Designing an antibody Fv against an FeS cluster biogenesis domain-containing protein

The target, from Pseudomonadota (its residues carry no prefix): MFKITPEAAMQIKKNNTDNLPLRVAAKYEEDGSIHYGMGFDDRGLDEDITIKSEGIDIVIEASSIPILNDTTLDYAKLDGDDQSFIFINPKDPNYKAPTE

The starting Fv (heavy chain H: and light chain L:, each numbered sequentially): VH: DVQLQESGPSLVKPSQTLSLTCSVTGDSVTRRAWSWIRKFPGNRLEYMGYVSYDGSAYYNPSLKSRISITRDTSKNQYYLDLNSVTTEDTATYYCANGRGEYWGQGTLVTVSA VL: DIVLTQSPATLSVTPGNSVSLSCRASQSDLNYVHWYQQKSHESPRLLIKATPYPNSGIPSRFSGSGSGTDFTLSINSVETEDFGMYFCQQKKDGRGTFGGGTKLEIK

Structure prediction before any mutation:
């Protein structure tokens, strides 16, 4: 299932000034890489779904459901960067398993 | 909370147009997709189509020549028109949001001479 | 066109036993189904969305599984309020398609 971490939920709440659901999307690019999108929006297509994770309402675009099923949204630092939202997805060709 | 209620005639003659209204409360008709579903005698469900948040409509291909789904944003309602009905259109008609989270109670429409 | 084939058409079960309901899709590109319950004189109730996700307030004895073209609704320890019709659904390009349904009845 798609889920978010407590760290991501905290940052989402801070950014969510209009009290809207989080909308997430993913698609494969032609080279096999995955492009992710996120934003606050409650406009949904008929086929989209809404789930709840860490107290956050999340709309998943229908075409993204198979891509995101084992994905975790986190808020953390990567190699020398400021904190950012990170999609941790085992299906992503750029995915590296945690060393711990 | 979101509530939906169907209204319209319970009896329609063959060859006429079946027209139903769904009244929506607790949300704006412009913020979701809204669908019509019917249940035939014998417990078979048929998804008829929907109107999207932007007013575009999408229809089951089996009904495409006969069906129209429209909305009135000022009344917060959406509508089903089904042309040229036959007795095979006798069913319980439901309105629902597109994701199937909220349903009306259903209204039985009988098509009979 | 999407075609969903549900089996069996009728499933008789003694309360307390577990059951599995099958839904087979004619196309594999969607890779998930939604499941609805409809009891007599009630509107359909969304149970499971996009195969594994339970709808809000759905008892944990209901679970969805499967991928490709083969999907299963499992009900662990069937309760008397669970008897009724069960439908699978797929949506593509803004259109939904329901399966023919499985009737769950007391044995």

All structures and effects on binding described here are computed predictions, not laboratory measurements.

What do H:G98K and L:N31L do to target engagement?

Result: Probably weaken it. H:Gly98 in CDR-H3 grazes Asp46, and L:Asn31 in CDR-L1 grazes Pro66. Lysine might seem a natural partner for aspartate, but the variant has no reliable modelled pose, so contacts cannot explain the loss.

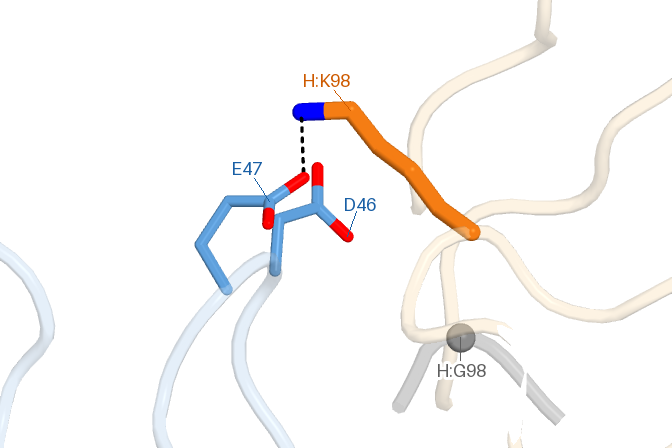
H:G98K near Asp46 and Glu47, with the old side chain gray, the new one orange and target residues blue. In every panel, a dashed line is a polar contact in that particular model; the discussion ignores those that don't recur across predictions.

Is the variant with L:P54Y and L:D93T better, worse or the same as the running best?

Result: Worse, by prediction. L:Pro54 in CDR-L2 only brushes Met1, as L:Asp93 in CDR-L3 does Glu47. Removing an acid near Glu47 sounds helpful, yet this variant cannot be placed with confidence either, and the cause stays open.

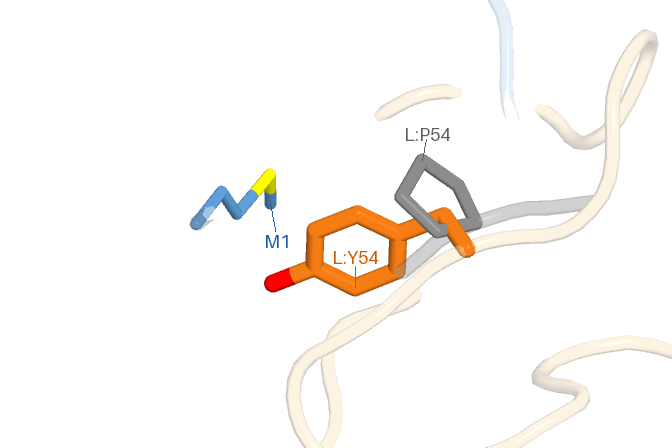
L:P54Y near Met1, with the variant laid onto the earlier design's pose.

Do H:S52R, H:R99Q and L:P52V amount to an upgrade or a downgrade?

Result: A predicted upgrade, and all three are carried forward. In CDR-H2, H:Arg52 reaches Leu45, where serine had no steady partner. H:Arg99 sat near the like-charged Arg23; neutral glutamine plausibly eases that repulsion while still hydrogen-bonding to Thr50 and the Asp48 backbone, and it adds contacts with Ile49 and the Thr50 backbone. L:Val52 lies against Met1 as proline did. No single edit can claim the gain.

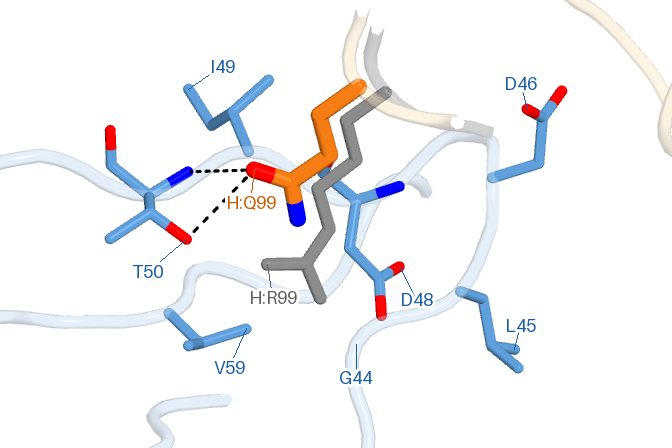
H:R99Q among target residues including Asp48, Ile49 and Thr50.

Should I welcome H:Y50D, H:R52L and H:Y53W, or worry about them?

Result: Worry, as binding is predicted to worsen. In CDR-H2, H:Trp53 rests on Arg43 and Leu45, more than tyrosine managed, and H:Leu52 trades Leu45 for Asp46. However, H:Asp50 replaces a ring lying against Asp46 with a like charge, and the H:Tyr47 hydrogen bond to Asp46 disappears. Repulsion is a likely contributor.

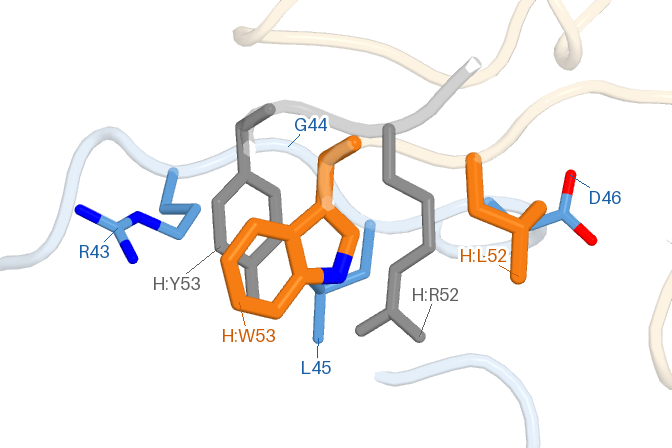
H:Y53W and H:R52L beside Arg43, Gly44, Leu45 and Asp46.

What happens to affinity with H:Q99R, L:N31M and L:N55D?

Result: It is expected to fall. The pose shifts, and H:Arg99 gives up glutamine's hydrogen bonds to Asp48 and Thr50, forming a salt bridge with Glu61 but again sitting near Arg23. L:Met31 drifts from Pro66 toward Met38 and Gly39, while position L:55 has no steady partner either way. The new salt bridge apparently cannot repay the lost contacts.

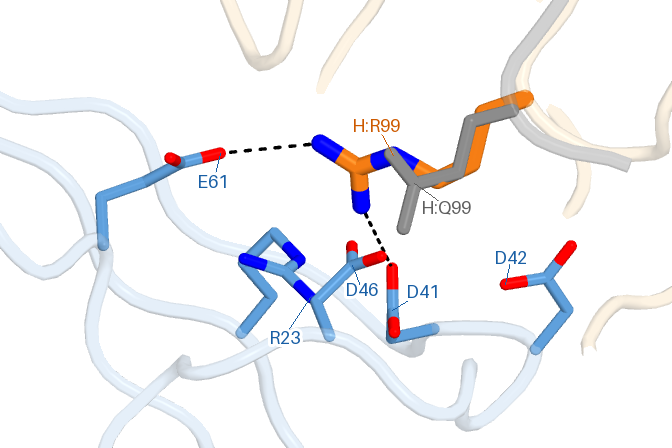
H:Q99R with Arg23, Asp46 and Glu61, with the old binder laid onto the new pose.

How does target engagement respond to L:H34Y and L:V52T?

Result: It is probably far weaker, and no dependable pose emerges. L:His34 in CDR-L1 was just within reach of Ile49, and L:Val52 lay against Met1. Tyrosine may crowd the first site, or threonine's hydroxyl may suit the greasy methionine poorly, but both are guesses.

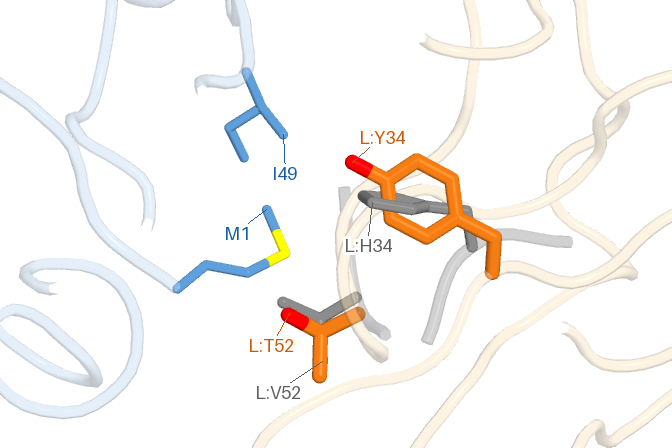
L:V52T and L:H34Y near Met1 and Ile49.

How does the variant with H:R52G, L:V52I and L:D93Y compare with the running best?

Result: It is modelled as worse. L:Ile52 keeps the Met1 contact, and L:Tyr93 skims Glu47 much as aspartate did. The clearest change is at H:52, where glycine has no side chain to reach Leu45; H:Arg31 also loses its packing against Asp42. A thinner heavy-chain contact surface may be the cost.

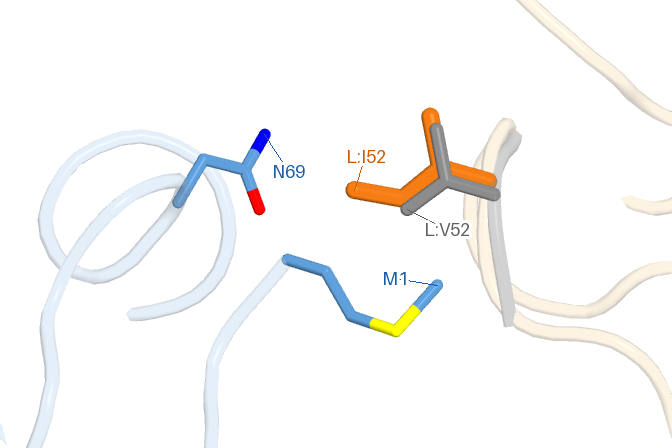
L:V52I beside Met1 and Asn69.

Is H:G98V a step up or a step down?

Result: A predicted step up, and it joins the running best. Valine sits against Asp46, which glycine hardly reached, and H:Arg52 now forms a salt bridge with that aspartate. The edit wins although H:Ala33 and H:Tyr47 lose their Asp46 contacts and H:Arg31 its packing against Asp42. A compact side chain seems to fill this spot usefully; the earlier lysine was longer and charged, but came with another edit.

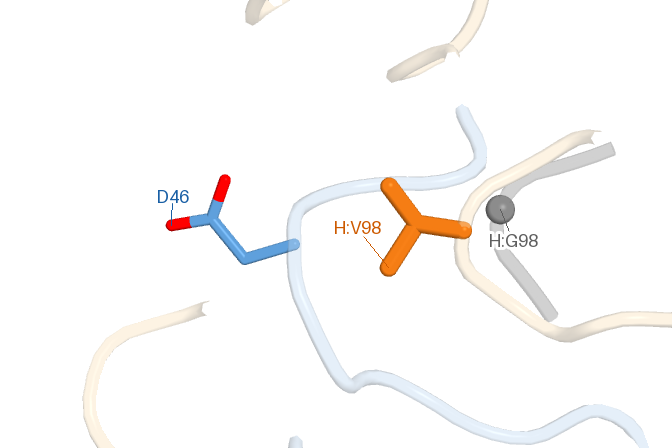
H:G98V beside Asp46.

Is H:R52V cause for concern or for hope?

Result: Concern, since modelled binding worsens. Short, uncharged valine loses the Asp46 salt bridge and finds no steady partner, and H:Gln99 lets go of the Asp48 backbone. New packing at Gly44 and Ile49 does not compensate. This lone edit shows that arginine matters here, probably for both its reach and its charge.

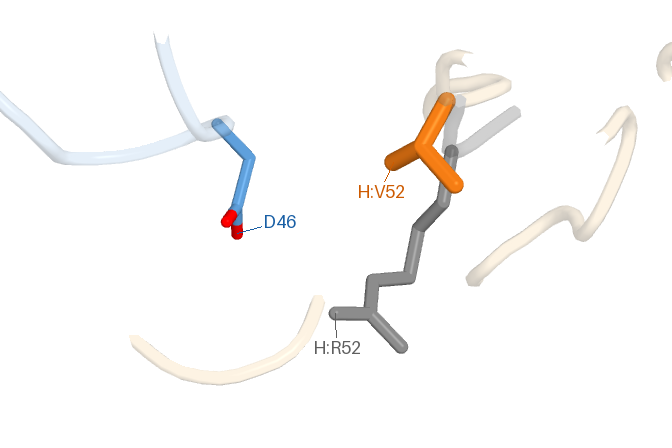
H:R52V near Asp46.

What do H:R31P, L:K49I and L:D93V do to affinity?

Result: They reduce predicted affinity sharply. Proline in CDR-H1 gives up the salt bridge from H:Arg31 to Asp42. In the framework, L:Ile49 meets the target's Ile49 but cannot replace lysine's hydrogen bond to the Thr50 backbone. L:Val93 settles against Glu47, while other packing at Leu45, Glu47 and Ile65 is lost. Trading polar anchors for nonpolar contact looks costly.

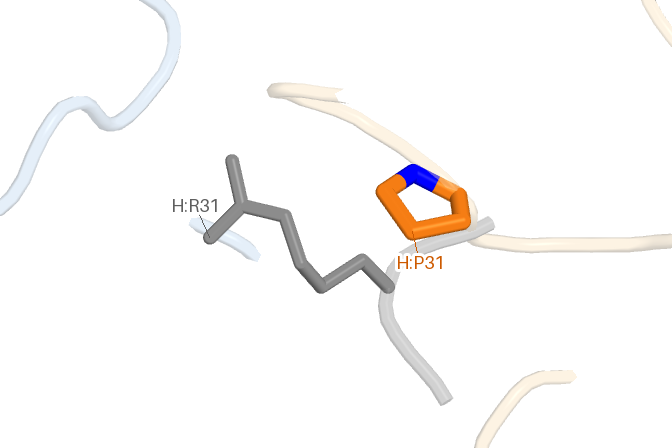
H:R31P, with the old binder laid onto the new pose and no target residue close enough to draw.

What consequence do H:R32G and H:A33S have for target engagement?

Result: Probably stronger engagement, and both are kept. In CDR-H1, H:Ala33 only skirted Gly44 and Asp46, whereas serine's hydroxyl hydrogen-bonds to the Leu45 backbone. Position H:32 makes only glancing contact before and after, but glycine may let the loop settle, and H:Tyr53 gains packing against Gly44 and Asp46.

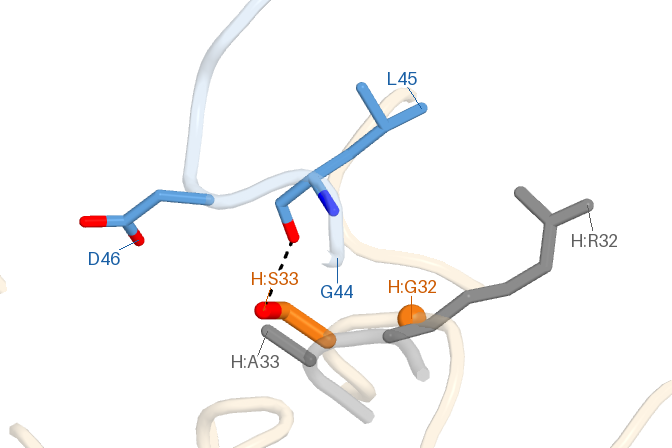
H:A33S and H:R32G beside Gly44, Leu45 and Asp46.

Is the variant with L:N31L, L:P54L and L:G94K better, worse or the same?

Result: Worse, in the prediction. L:Leu31 lies against Pro66 as asparagine did, and neither L:54 nor L:94 has a steady partner before or after. L:Lys91 gains a salt bridge with Glu47, but the hydrogen bonds from H:Ser33 to Leu45 and from H:Tyr50 to Asp46 vanish. The cost seems indirect, falling on the heavy chain.

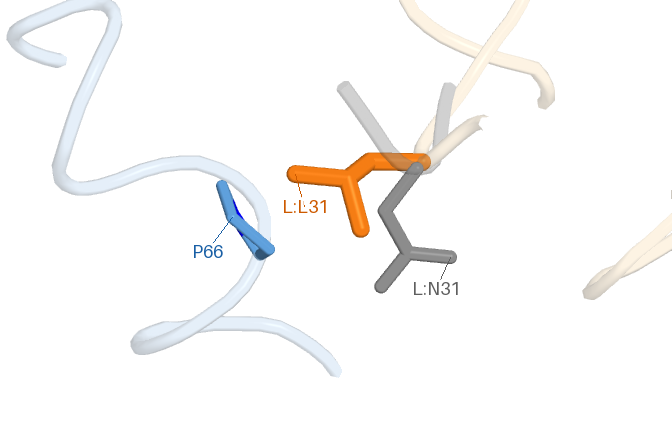
L:N31L beside Pro66.

Should L:L30G, L:N31L and L:G94K count as an upgrade or a downgrade?

Result: A computed upgrade, and all three enter the running best. L:Lys94 in CDR-L3 now forms a salt bridge with Glu47, where glycine had no steady contact. L:Gly30 stays at the fringe of Pro66, while L:Leu31 loses touch with it. The previous variant shares two of these edits, so the reversal points to glycine at L:30, retained proline at L:54, or both, perhaps through loop shape.

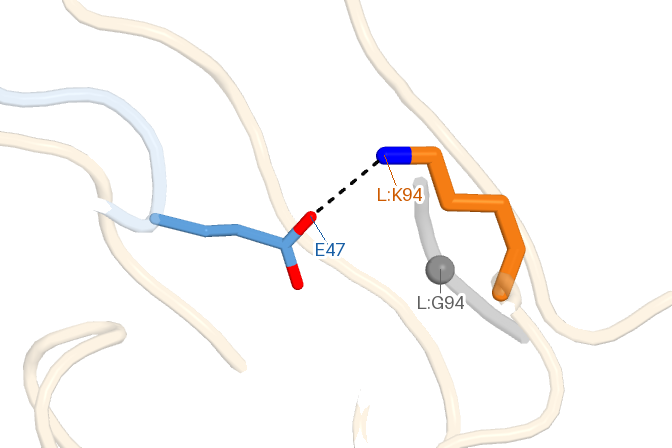
L:G94K beside Glu47.

Should I welcome or fear H:V29I, H:G32R and L:Y32F?

Result: Fear them, as predicted binding is far worse. Position H:29 has no steady target contact either way. With arginine back at H:32, itself only grazing Gly44, H:Arg31 and H:Ser33 lose their backbone partners at Asp42 and Leu45, although H:Arg31 picks up Gly44. L:Phe32 keeps Ile65 but loses tyrosine's contact with Pro66. A disturbed CDR-H1 is a plausible cause.

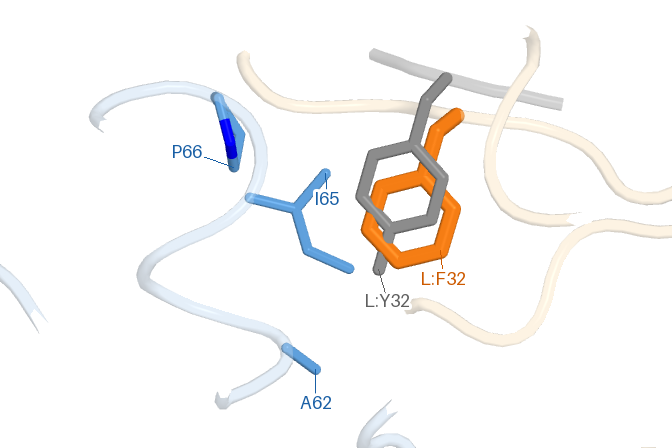
L:Y32F beside Ala62, Ile65 and Pro66.

What effect do H:S33A, H:R52S and H:Q99R have on affinity?

Result: They lower modelled affinity greatly. H:Ala33 still touches Asp46 but cannot bond to the Leu45 backbone, and H:Arg31 loses its backbone bonds too. H:Ser52 offers Asp46 a hydrogen bond in place of a salt bridge. H:Arg99 keeps the Asp48 bond and reaches Gly44 and Thr50, but drops glutamine's bond to the Asp46 backbone. Together, these returns to the starting residues appear to loosen the hold on the target's loop.

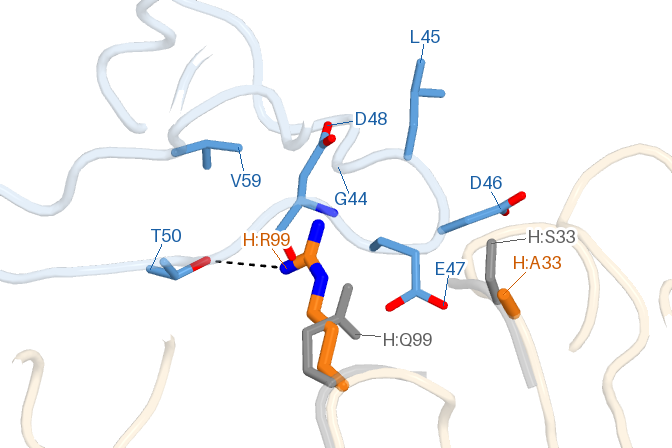
H:Q99R and H:S33A among target residues including Leu45, Asp46, Asp48 and Thr50.

The overall best design carries H:R32G, H:A33S, H:S52R, H:G98V, H:R99Q, L:L30G, L:N31L, L:P52V and L:G94K. It has a confidently modelled interface and is predicted to bind far better than the start.

Its sequence: VH: DVQLQESGPSLVKPSQTLSLTCSVTGDSVTRGSWSWIRKFPGNRLEYMGYVRYDGSAYYNPSLKSRISITRDTSKNQYYLDLNSVTTEDTATYYCANVQGEYWGQGTLVTVSA VL: DIVLTQSPATLSVTPGNSVSLSCRASQSDGLYVHWYQQKSHESPRLLIKATVYPNSGIPSRFSGSGSGTDFTLSINSVETEDFGMYFCQQKKDKRGTFGGGTKLEIK

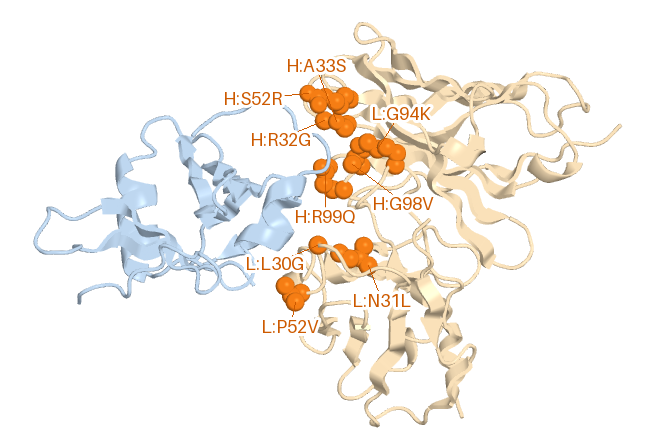
The whole final complex, with the target pale blue, the binder pale orange and side chains that differ from the start as orange spheres.

What does this target want from a binder?

The predictions favor a close hold on the acidic loop from Asp42 to Asp48. Long, positive side chains suit its carboxylates, with H:Arg52 pairing with Asp46 and L:Lys94 with Glu47. Its backbone takes hydrogen bonds from H:Arg31, small H:Ser33 and neutral H:Gln99, with glycine favored at H:32. Compact H:Val98 and the rings of H:Tyr50 and H:Tyr53 supply the packing.

The light chain covers the more hydrophobic surface: L:Val52 and L:Tyr53 on Met1, L:Tyr53 on Ile49 and Ile51, and L:Tyr32 and L:Ala50 on helical Ile65. L:Lys49 adds a bond to the Thr50 backbone.

The predictions argue against shortening H:Arg52 and, less directly because those edits came in groups, against an acid facing Asp46, arginine at H:99, replacing L:Pro54, or swapping polar anchors for nonpolar residues. Positive charge appears to help only where it reaches a partner without disturbing the surrounding hydrogen bonds.